Mutating an antibody Fv against nitrogen regulatory protein P-II

The starting design was an antibody Fv that sat across a largely acidic patch of nitrogen regulatory protein P-II. All structures and binding outcomes described here came from evaluating computer models, and none was measured.

Target sequence: MKKLVALNLELVVTIVDGGSGPDVIDITKGAGASGGTILHGRGAGVHDAGRFLGIEIEPEKDIVLTLVPESLTNKVLDALSVEMKLCQPGNGIAFVIDLDKVIGISKIAEYSKVVELDNLLDEDKR

Starting design: VH: EVQLVESGGGLVQPGRSLKLSCLASGSTFDLFSLKWIRQAPGKGLEWVASIFPNIDLTYYADTVKGRFTISRDNARNTLYLQMTSLRSEDTALYYCAALQGGTAPGGAQFWGPGTVVTVSS VL: EIVLTQSPTTMAASPGEKVTLNCLASSSISYMTWYQQKSGASPKLWIYGTSKLASGVPNRFSGSGSGTSYSLAISSMEAEDVATYYCLHRSPNSPLTFGAGTKLELK

Structure prediction before any mutation:
């Protein structure tokens, strides 16, 4: 059984108001991404109400995880910045996490590097 | 504030074409994901098509796919719906709707008053 | 594809009565949106994010639900609440999905 490892992938994390996650998916797919995962969370900021007349009001957020080949990351960020207006206060944030190695990816071959895990174990010797 | 005004509706025969326009005024037009939504007489709301402001990404309802084309002209603050091969079931009040990105989950935020399209012999 | 089934199709209520309108989704979703449409007018956003009232919506309205079952409630019916109410969901790659509507009338 081949143990395949994908290299040169990045994770784009996009945090927007709750319910806007589907827009993020559509925008990133329009820029070439394969899709994403939407998580639901809560956020707080300098403009949050926090409390109102003894009732706590917490803003709900969608967190979208988009795995992309590093060659596409800037195109995806540009599309998100423009279409979600992320440079305006309160509209959301996107950032990129470098991924050293990824396994379990069967359809991201177009702009990524795929190697066998055993080859990487030999390189880890020192 | 954004205001939307549709135009171009009218009476047409089946099989003919019609182009709807939606003029946006107020804040910047290029900030909006834009949609056409229609309502047949005495019936509910039906989504028709969507377009994103600055990328060439469009979506269509299955009932209109291949016959309708949504487009926009950011310089003229205008959304278009080119309708071809019109059928009697396309008879409806057509609304233009705008969602300012990231502000309201799940729905359009601004609606025009609509323009009437009647497809009849 | 998500299908939204609204019930009842038509409902009548006397002033002061509690009203509950239901929306059933064909599979689990995270958020529900509600629109109010009065005769001869464009739809208005009424409730978003399942339970949050749009600007100008009276506090007698509330929204609730999770998974496949969602509702809009009016704690005390008023004449101005006569309208058709639509539930709405947005999915990725599929735009707006509307229910068929519930027509609320004054008894």
């Amino acid at each position: 059984m081949k143990k395949l490892v994908a290299l040169n992938l990045e994770l784009v994390v996009t945090i927007v108001d709750g319910g806007s996650g589907p827009d993020v998916i559509d925008i990133t797919k329009g820029a070439g991404a394969s899709g994403g995962t939407i998580l639901h969370g809560r956020g707080a900021g300098v403009h949050d109400a926090g409390r109102f007349l003894g009732i706590e009001i917490e803003p709900e957020k969608d967190i979208v995880l988009t795995l992309v080949p590093e060659s596409l990351t800037n195109k995806v960020l540009d599309a998100l910045s423009v279409e979600m207006k992320l440079c305006q206060p309160g509209n959301g944030i996107a950032f990129v996490i470098d991924l050293d190695k990824v396994i379990g990816i069967s359809k991201i071959a177009e702009y990524s590097k795929v190697v066998e895990l055993d080859n990487l174990l030999d390189e880890d010797k020192r | 504030e954004v205001q939307l005004v549709e135009s171009g509706g009218g009476l047409v025969q089946p099989g003919r074409s019609l182009k709807l326009s939606c003029l946006a005024s107020g804040s910047t037009f290029d900030l909006f994901s834009l949609k056409w939504i229609r309502q047949a007489p005495g019936k509910g709301l039906e989504w028709v098509a969507s377009i994103f402001p600055n990328i060439d990404l469009t979506y269509y309802a299955d009932t209109v796919k291949g016959r309708f084309t949504i487009s926009r002209d950011n310089a003229r603050n205008t959304l278009y719906l080119q309708m071809t091969s019109l059928r009697s079931e396309d008879t409806a009040l057509y609304y233009c709707a705008a969602l300012q990105g990231g502000t309201a989950p799940g729905g359009a935020q601004f609606w025009g008053p609509g323009t009437v399209v009647t497809v009849s012999s | 594809e998500i299908v939204l089934t609204q019930s009842p199709t038509t409902m009548a209520a006397s002033p002061g009565e509690k009203v509950t309108l239901n929306c059933l989704a064909s599979s689990s979703i995270s958020y529900m949106t509600w629109y109010q449409q009065k005769s001869g007018a464009s739809p208005k956003l009424w409730i978003y994010g399942t339970s949050k009232l749009a600007s100008g919506v009276p506090n007698r309205f509330s929204g609730s639900g999770s998974g496949t079952s969602y509702s809009l409630a009016i704690s005390s019916m008023e004449a101005e609440d006569v309208a058709t109410y639509y539930c709405l969901h947005r999915s990725p790659n599929s735009p707006l999905t509307f229910g068929a509507g519930t027509k609320l009338e004054l008894k």

Residues are numbered sequentially along each chain; those marked heavy or light belong to the antibody, and all others to the target. CDR-H2 lay against two helices, with heavy Phe52 on Asp26 and Ile27, heavy Tyr59 hydrogen-bonded to Asp26, and the backbone of heavy Asn54 and Ile55 bonded to Glu83. From CDR-L3, light Arg90 formed salt bridges with Asp23 and Asp26, while light Pro92 rested on Pro22 and Ile25. In CDR-L1, light Ser30 and Tyr31 hydrogen-bonded to His40, and the tyrosine also to Asp62. Each candidate was made from the best design so far, the incumbent, and compared with it.

The first candidate combined heavy L99R with light P92R, and predicted affinity fell sharply. Heavy Leu99, in CDR-H3, had only grazed Asp23, while light Pro92 had covered a small nonpolar patch. The variant could not be placed reliably, so its contacts were unknown. Arginine might seem suited to an acidic target, but either site may have lacked room for a long, charged side chain.

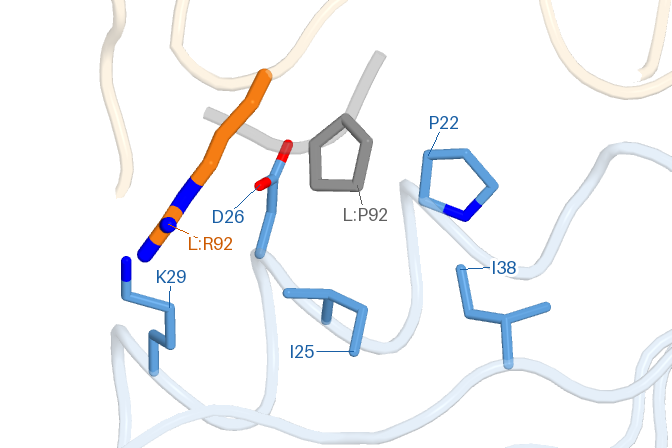
Light P92R, laid onto the earlier pose near Pro22, Ile25 and Asp26, with the old side chain gray, the new one orange and target residues blue. Dashes in these pictures mark polar contacts in a single prediction; the text counts only contacts that most of the models share.

With light S30D and Y31F, the modelled interaction was about as strong as before. Light Asp30 still touched His40 but made no hydrogen bond. Light Phe31 stayed over Gly18 and Gly19 and reached Glu60, giving up the tyrosine's bonds to His40 and Asp62. Those polar links appeared dispensable, at least with an aromatic ring still covering the glycines. The starting design remained the incumbent.

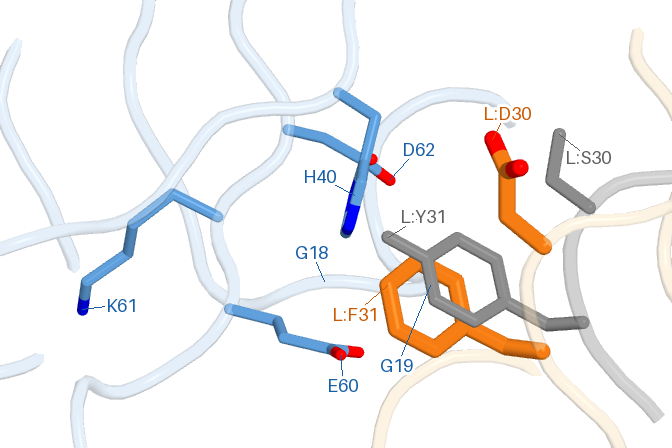
Light Y31F and S30D beside Gly18, Gly19, His40 and Asp62.

Heavy N54R and light P92Y left predicted affinity essentially unchanged. Light Tyr92 covered Pro22 and Ile25 as proline had, and heavy Arg54 lay against Val82 and Glu83 without the earlier backbone bond. The pose shifted: heavy Asp30 gained a salt bridge to Lys85 and heavy Phe32 met Asp23 and Ile27, while heavy Ile55 left Glu83 and heavy Phe52 left Ile27. Gains and losses seemed to cancel, and neither mutation was kept.

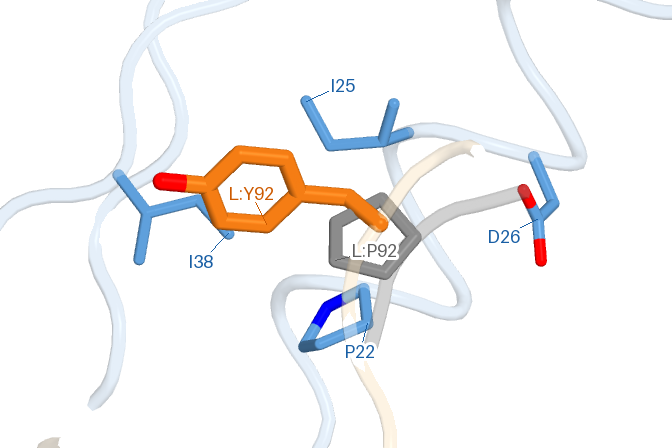
Light P92Y with Pro22, Ile25, Asp26 and Ile38.

Next came light S30G with Y31I, which made the modelled interaction much weaker. The original pair had held His40 and covered the glycine loop, and no dependable pose emerged without them. Since phenylalanine had been tolerated at light 31, a branched isoleucine may have been a poor substitute for a flat ring, although the flexible glycine at light 30 could also have contributed.

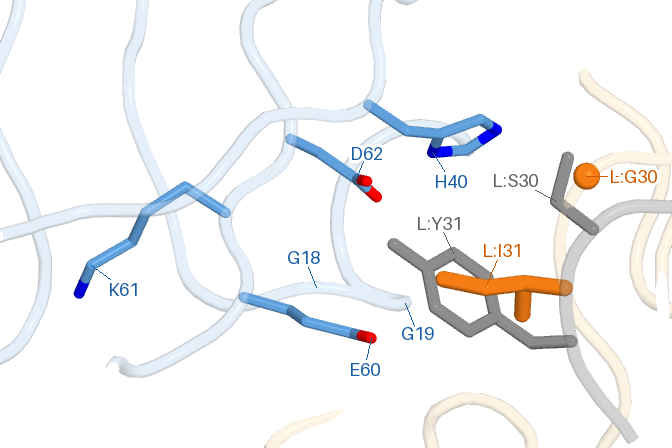
Light Y31I and S30G near Gly18, Gly19, His40 and Asp62.

Heavy P53A and I55R, both in CDR-H2, raised predicted affinity. Heavy Pro53 had simply rested against Glu83, whereas alanine made a backbone hydrogen bond to it, plausibly using the amide hydrogen that proline lacks. Heavy Arg55 found no lasting partner, so the isoleucine's contacts with Ile27 and Glu83 disappeared, and heavy Asn54 slipped off Val82. The new bond was a possible explanation, but the mutations were not tested separately. This candidate became the incumbent.

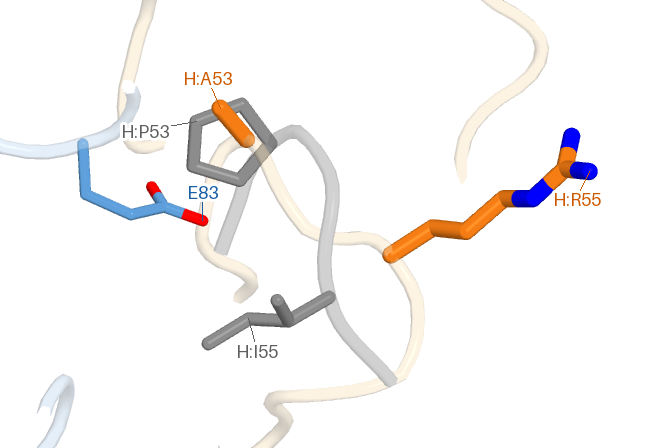
Heavy I55R and P53A near Glu83, with the old binder laid onto the new pose.

The pairing of heavy G101V and light P92V produced no real change in predicted affinity. Heavy Gly101, in CDR-H3, had skimmed Glu83, Met84, Lys85 and Asn91, and valine settled against Asp23 and Met84. Light Val92 kept the proline's contacts with Pro22 and Ile25. Both sites accepted a small hydrophobic side chain without evident benefit, and the incumbent stayed.

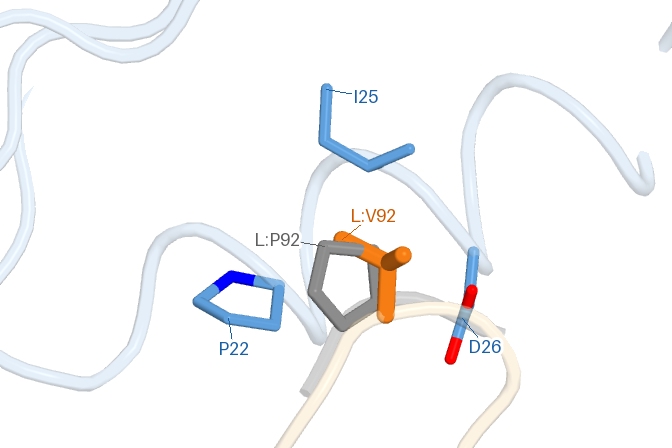
Light P92V beside Pro22, Ile25 and Asp26.

Light R90Y and S94Y weakened the modelled interaction greatly. Light Arg90 had touched Pro22 and paired with Asp23 and Asp26, while light Ser94 had no consistent contact. The variant's position was too uncertain to read. Removing a positive charge from beside the aspartates was the likeliest cause, though a bulky ring at light 94 might also have disturbed CDR-L3.

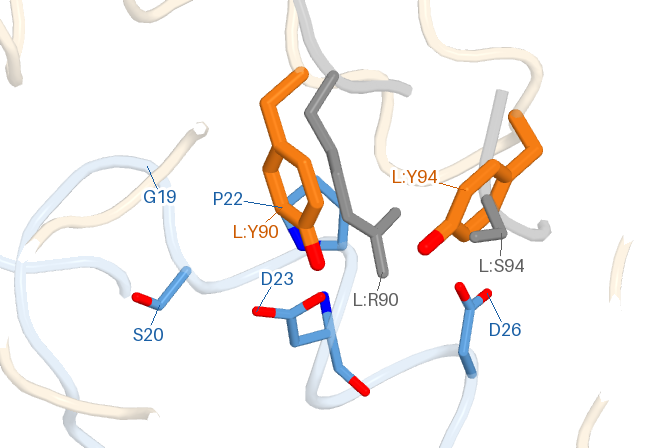
Light R90Y and S94Y, laid onto the earlier pose near Pro22, Asp23 and Asp26.

For heavy G101Q with T103Y, predicted affinity held level. Heavy Gln101 leaned on Met84, where glycine had made only a glancing approach. Heavy Thr103 had brushed Asn91, and its replacement made no persistent contact. Larger side chains on this part of CDR-H3 again brought no advantage, and they were dropped.

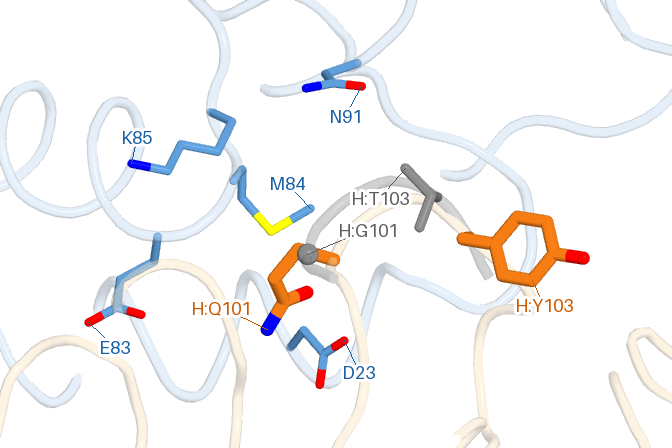
Heavy G101Q and T103Y with Asp23, Met84, Lys85 and Asn91.

When heavy L99Y was combined with light P92R, predicted affinity fell. The leucine near Asp23 and the proline on Pro22 and Ile25 were again replaced, and again the model gave no trustworthy placement. Arginine at light 92, common to both attempts, may have suited that nonpolar patch less well than valine or tyrosine. Both attempts also enlarged heavy 99, however, so the cause remained open.

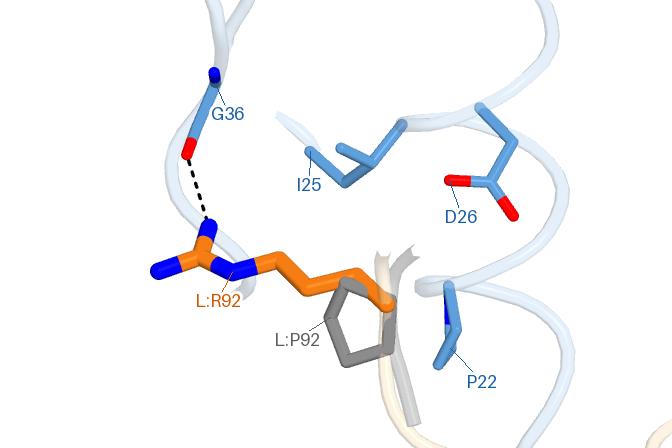
Light P92R near Pro22, Ile25, Asp26 and Gly36.

The modelled interaction grew stronger with heavy F32T and F52Y. Heavy Phe32, in CDR-H1, had hardly reached Lys85; threonine hydrogen-bonded to the Glu83 backbone and lay against Glu83 and Lys85, although heavy Leu31 lost its own Lys85 contact. Heavy Tyr52 kept the ring's contacts with Asp26, Ile27 and Glu83 and added hydrogen bonds to Asp23 and Asp26. Each mutation placed a hydroxyl near oxygen acceptors, so either or both could have helped. The pair was carried forward as the incumbent.

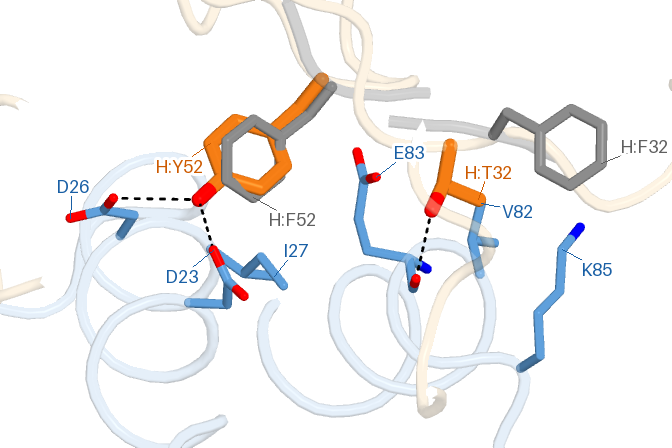
Heavy F52Y and F32T among Asp23, Asp26, Ile27, Glu83 and Lys85.

Heavy F29L together with Y52K sent predicted affinity steeply down. Heavy Phe29 had been marginal to the interface, near Lys85, while heavy Tyr52 had been central. No reliable pose was found. Lysine offered a charge for the aspartates but no ring to lie on Ile27, and losing the phenylalanine may have unsettled CDR-H1.

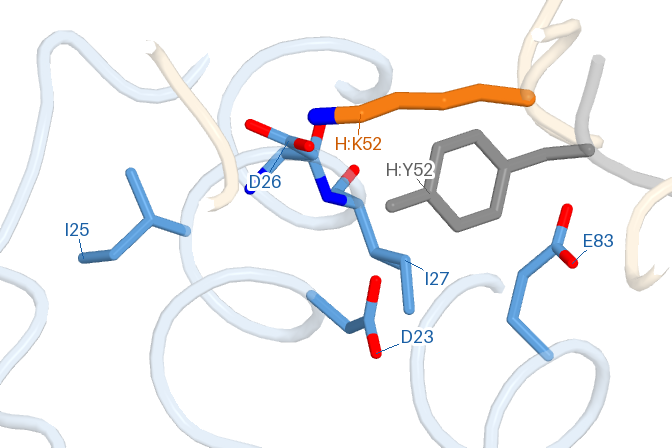
Heavy Y52K, laid onto the earlier pose near Asp23, Asp26, Ile27 and Glu83.

A candidate carrying heavy Y59M and light G49Y matched the incumbent in predicted affinity and did not replace it. Methionine touched Asp26 as heavy Tyr59 had. In CDR-L2, light Tyr49 reached Gly18 and Glu60 from a previously idle position, but light Tyr31 lost those same contacts and its bond to Asp62. Heavy Asp30 gained a salt bridge to Lys85, and light Pro92 met Ile38. The new ring seemed mostly to take over surface already covered.

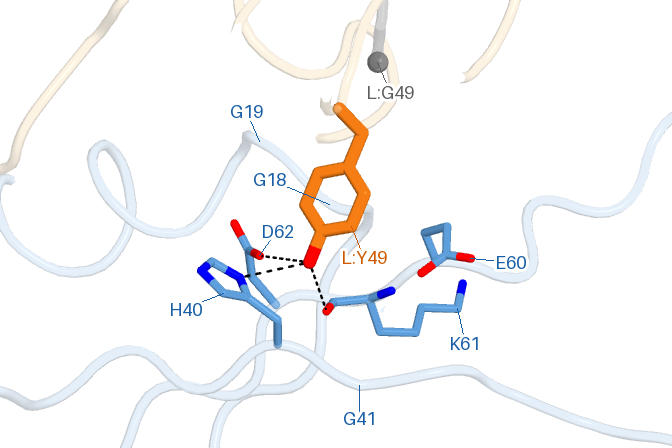
Light G49Y with Gly18, Gly19, His40, Glu60 and Asp62.

Under heavy F29L and Y52Q, the modelled interaction became far weaker, and the complex could not be modelled with confidence. Glutamine could in principle donate hydrogen bonds to Asp23 and Asp26 as the tyrosine had, but it lacked the broad aromatic face. Because heavy F29L had accompanied the lysine too, its effect could not be separated from that of heavy 52.

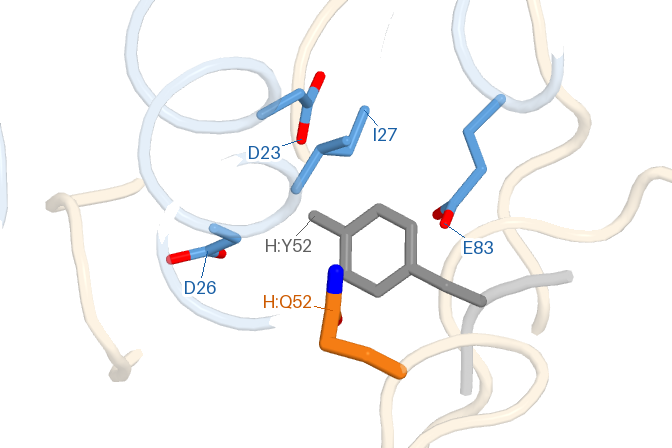
Heavy Y52Q near Asp23, Asp26, Ile27 and Glu83.

Heavy Y59R and light S94G were tried next, and predicted affinity rose. Heavy Tyr59 had by then only rested against Asp26, whereas arginine formed a salt bridge with it. Light 94 stayed clear of the target before and after. Elsewhere, heavy Gly102 gained a backbone-to-backbone bond with Met84, heavy Ala104 met Asp17 and heavy Leu57 met Asp26, while light Pro92 left Ile25 and light Asn93 lost its backbone bond to Asp26. Charge pairing was a reasonable explanation, though glycine may have helped by letting CDR-L3 adjust. Both mutations entered the incumbent.

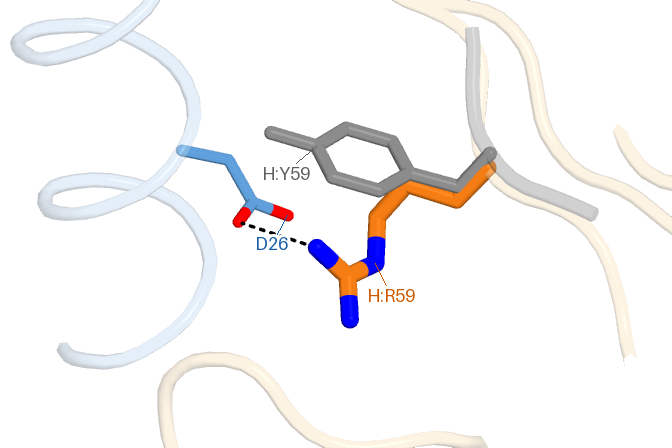
Heavy Y59R beside Asp26.

Combining heavy Y52L with light K52D caused a large fall in predicted affinity, with no credible pose. Leucine preserved hydrophobic character at heavy 52 but removed the ring and its hydroxyl bonds to the aspartates. Light Lys52 had been just within reach of Glu60, which an aspartate might repel. Even so, every nonaromatic replacement at heavy 52 had now accompanied a large loss, suggesting that the ring mattered.

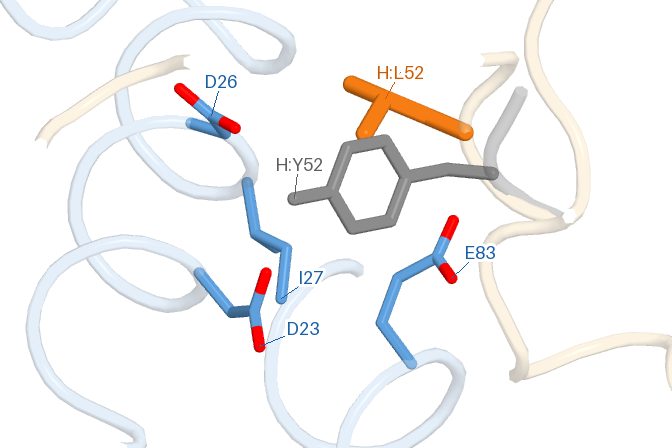
Heavy Y52L, laid onto the earlier pose near Asp23, Asp26, Ile27 and Glu83.

Heavy T32L and P105R gave a weaker modelled interaction. Leucine lost the threonine's hydrogen bond and packing at Glu83. Heavy Arg105 made a salt bridge to Asp17, where proline had no longer been in regular contact. Heavy Asp30 lost a bond to Gln88, heavy Ala104 left Gly19 and took over a Ser20 bond from heavy Thr103, heavy Leu31 returned to Lys85, and light Tyr31 bonded to the Lys61 backbone. The new salt bridge apparently did not repay the loss at Glu83 or the rearrangement of CDR-H3.

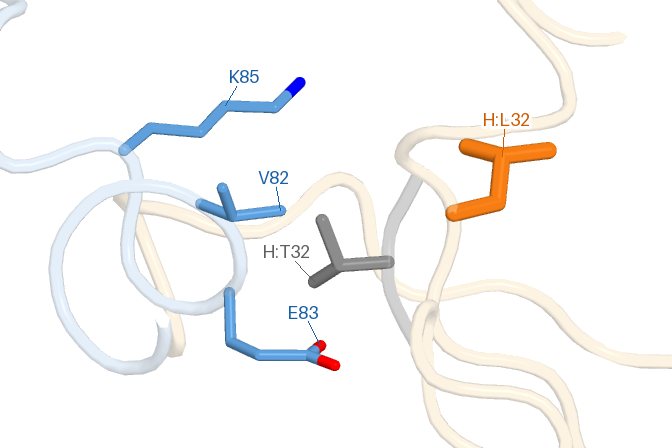
Heavy T32L near Val82, Glu83 and Lys85.

With heavy F29S and P105R, predicted affinity dropped heavily. Neither original residue had made a firm contact, heavy Phe29 only skirting Lys85 and Gln88, and the variant's pose was unresolved, so contacts did not explain the result. Phenylalanine at this position commonly anchors CDR-H1 in the domain core, and the proline may have shaped CDR-H3.

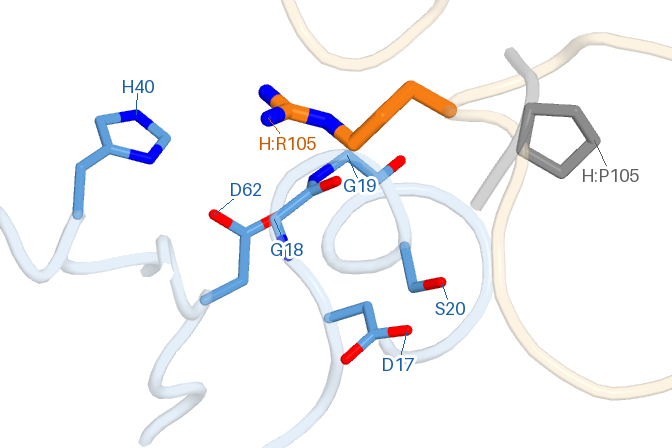
Heavy P105R, laid onto the earlier pose near Asp17, Gly19 and Ser20.

The best design overall carried heavy F32T, F52Y, P53A, I55R and Y59R with light S94G. Its predicted affinity was far above that of the starting design, and its interface was modelled with moderate confidence.

Final design: VH: EVQLVESGGGLVQPGRSLKLSCLASGSTFDLTSLKWIRQAPGKGLEWVASIYANRDLTRYADTVKGRFTISRDNARNTLYLQMTSLRSEDTALYYCAALQGGTAPGGAQFWGPGTVVTVSS VL: EIVLTQSPTTMAASPGEKVTLNCLASSSISYMTWYQQKSGASPKLWIYGTSKLASGVPNRFSGSGSGTSYSLAISSMEAEDVATYYCLHRSPNGPLTFGAGTKLELK

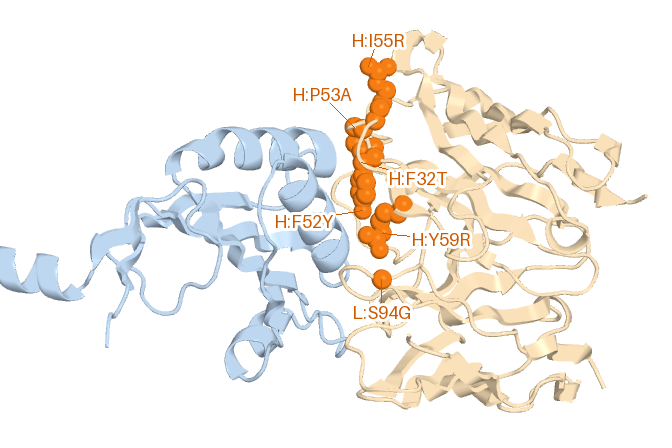
The whole final complex, with the target pale blue, the binder pale orange and side chains that differ from the start as orange spheres.

Taken together, the predictions favored a binder that surrounded Asp23 and Asp26 with donors and positive charge: arginine at light 90 and heavy 59, and tyrosine at heavy 52, whose ring also covered Ile27. At Glu83 they favored hydrogen bonds from threonine at heavy 32 and from the backbone of heavy Ala53 and Asn54. An aromatic ring at light 31 suited Gly18 and Gly19, an uncharged residue at light 92 suited Pro22, and the small residues of CDR-H3 reached Ser20 and Met84 through their backbone.

Since mutations came in pairs, the cautions were also inferences. The predictions argued against removing the rings at heavy 29, heavy 52 or light 31, losing light Arg90, or enlarging heavy Leu99. They also disfavored designs with arginine at light 92 or heavy 105, so even on this acidic surface, added positive charge appeared useful only where it fitted without disturbing the loops around it.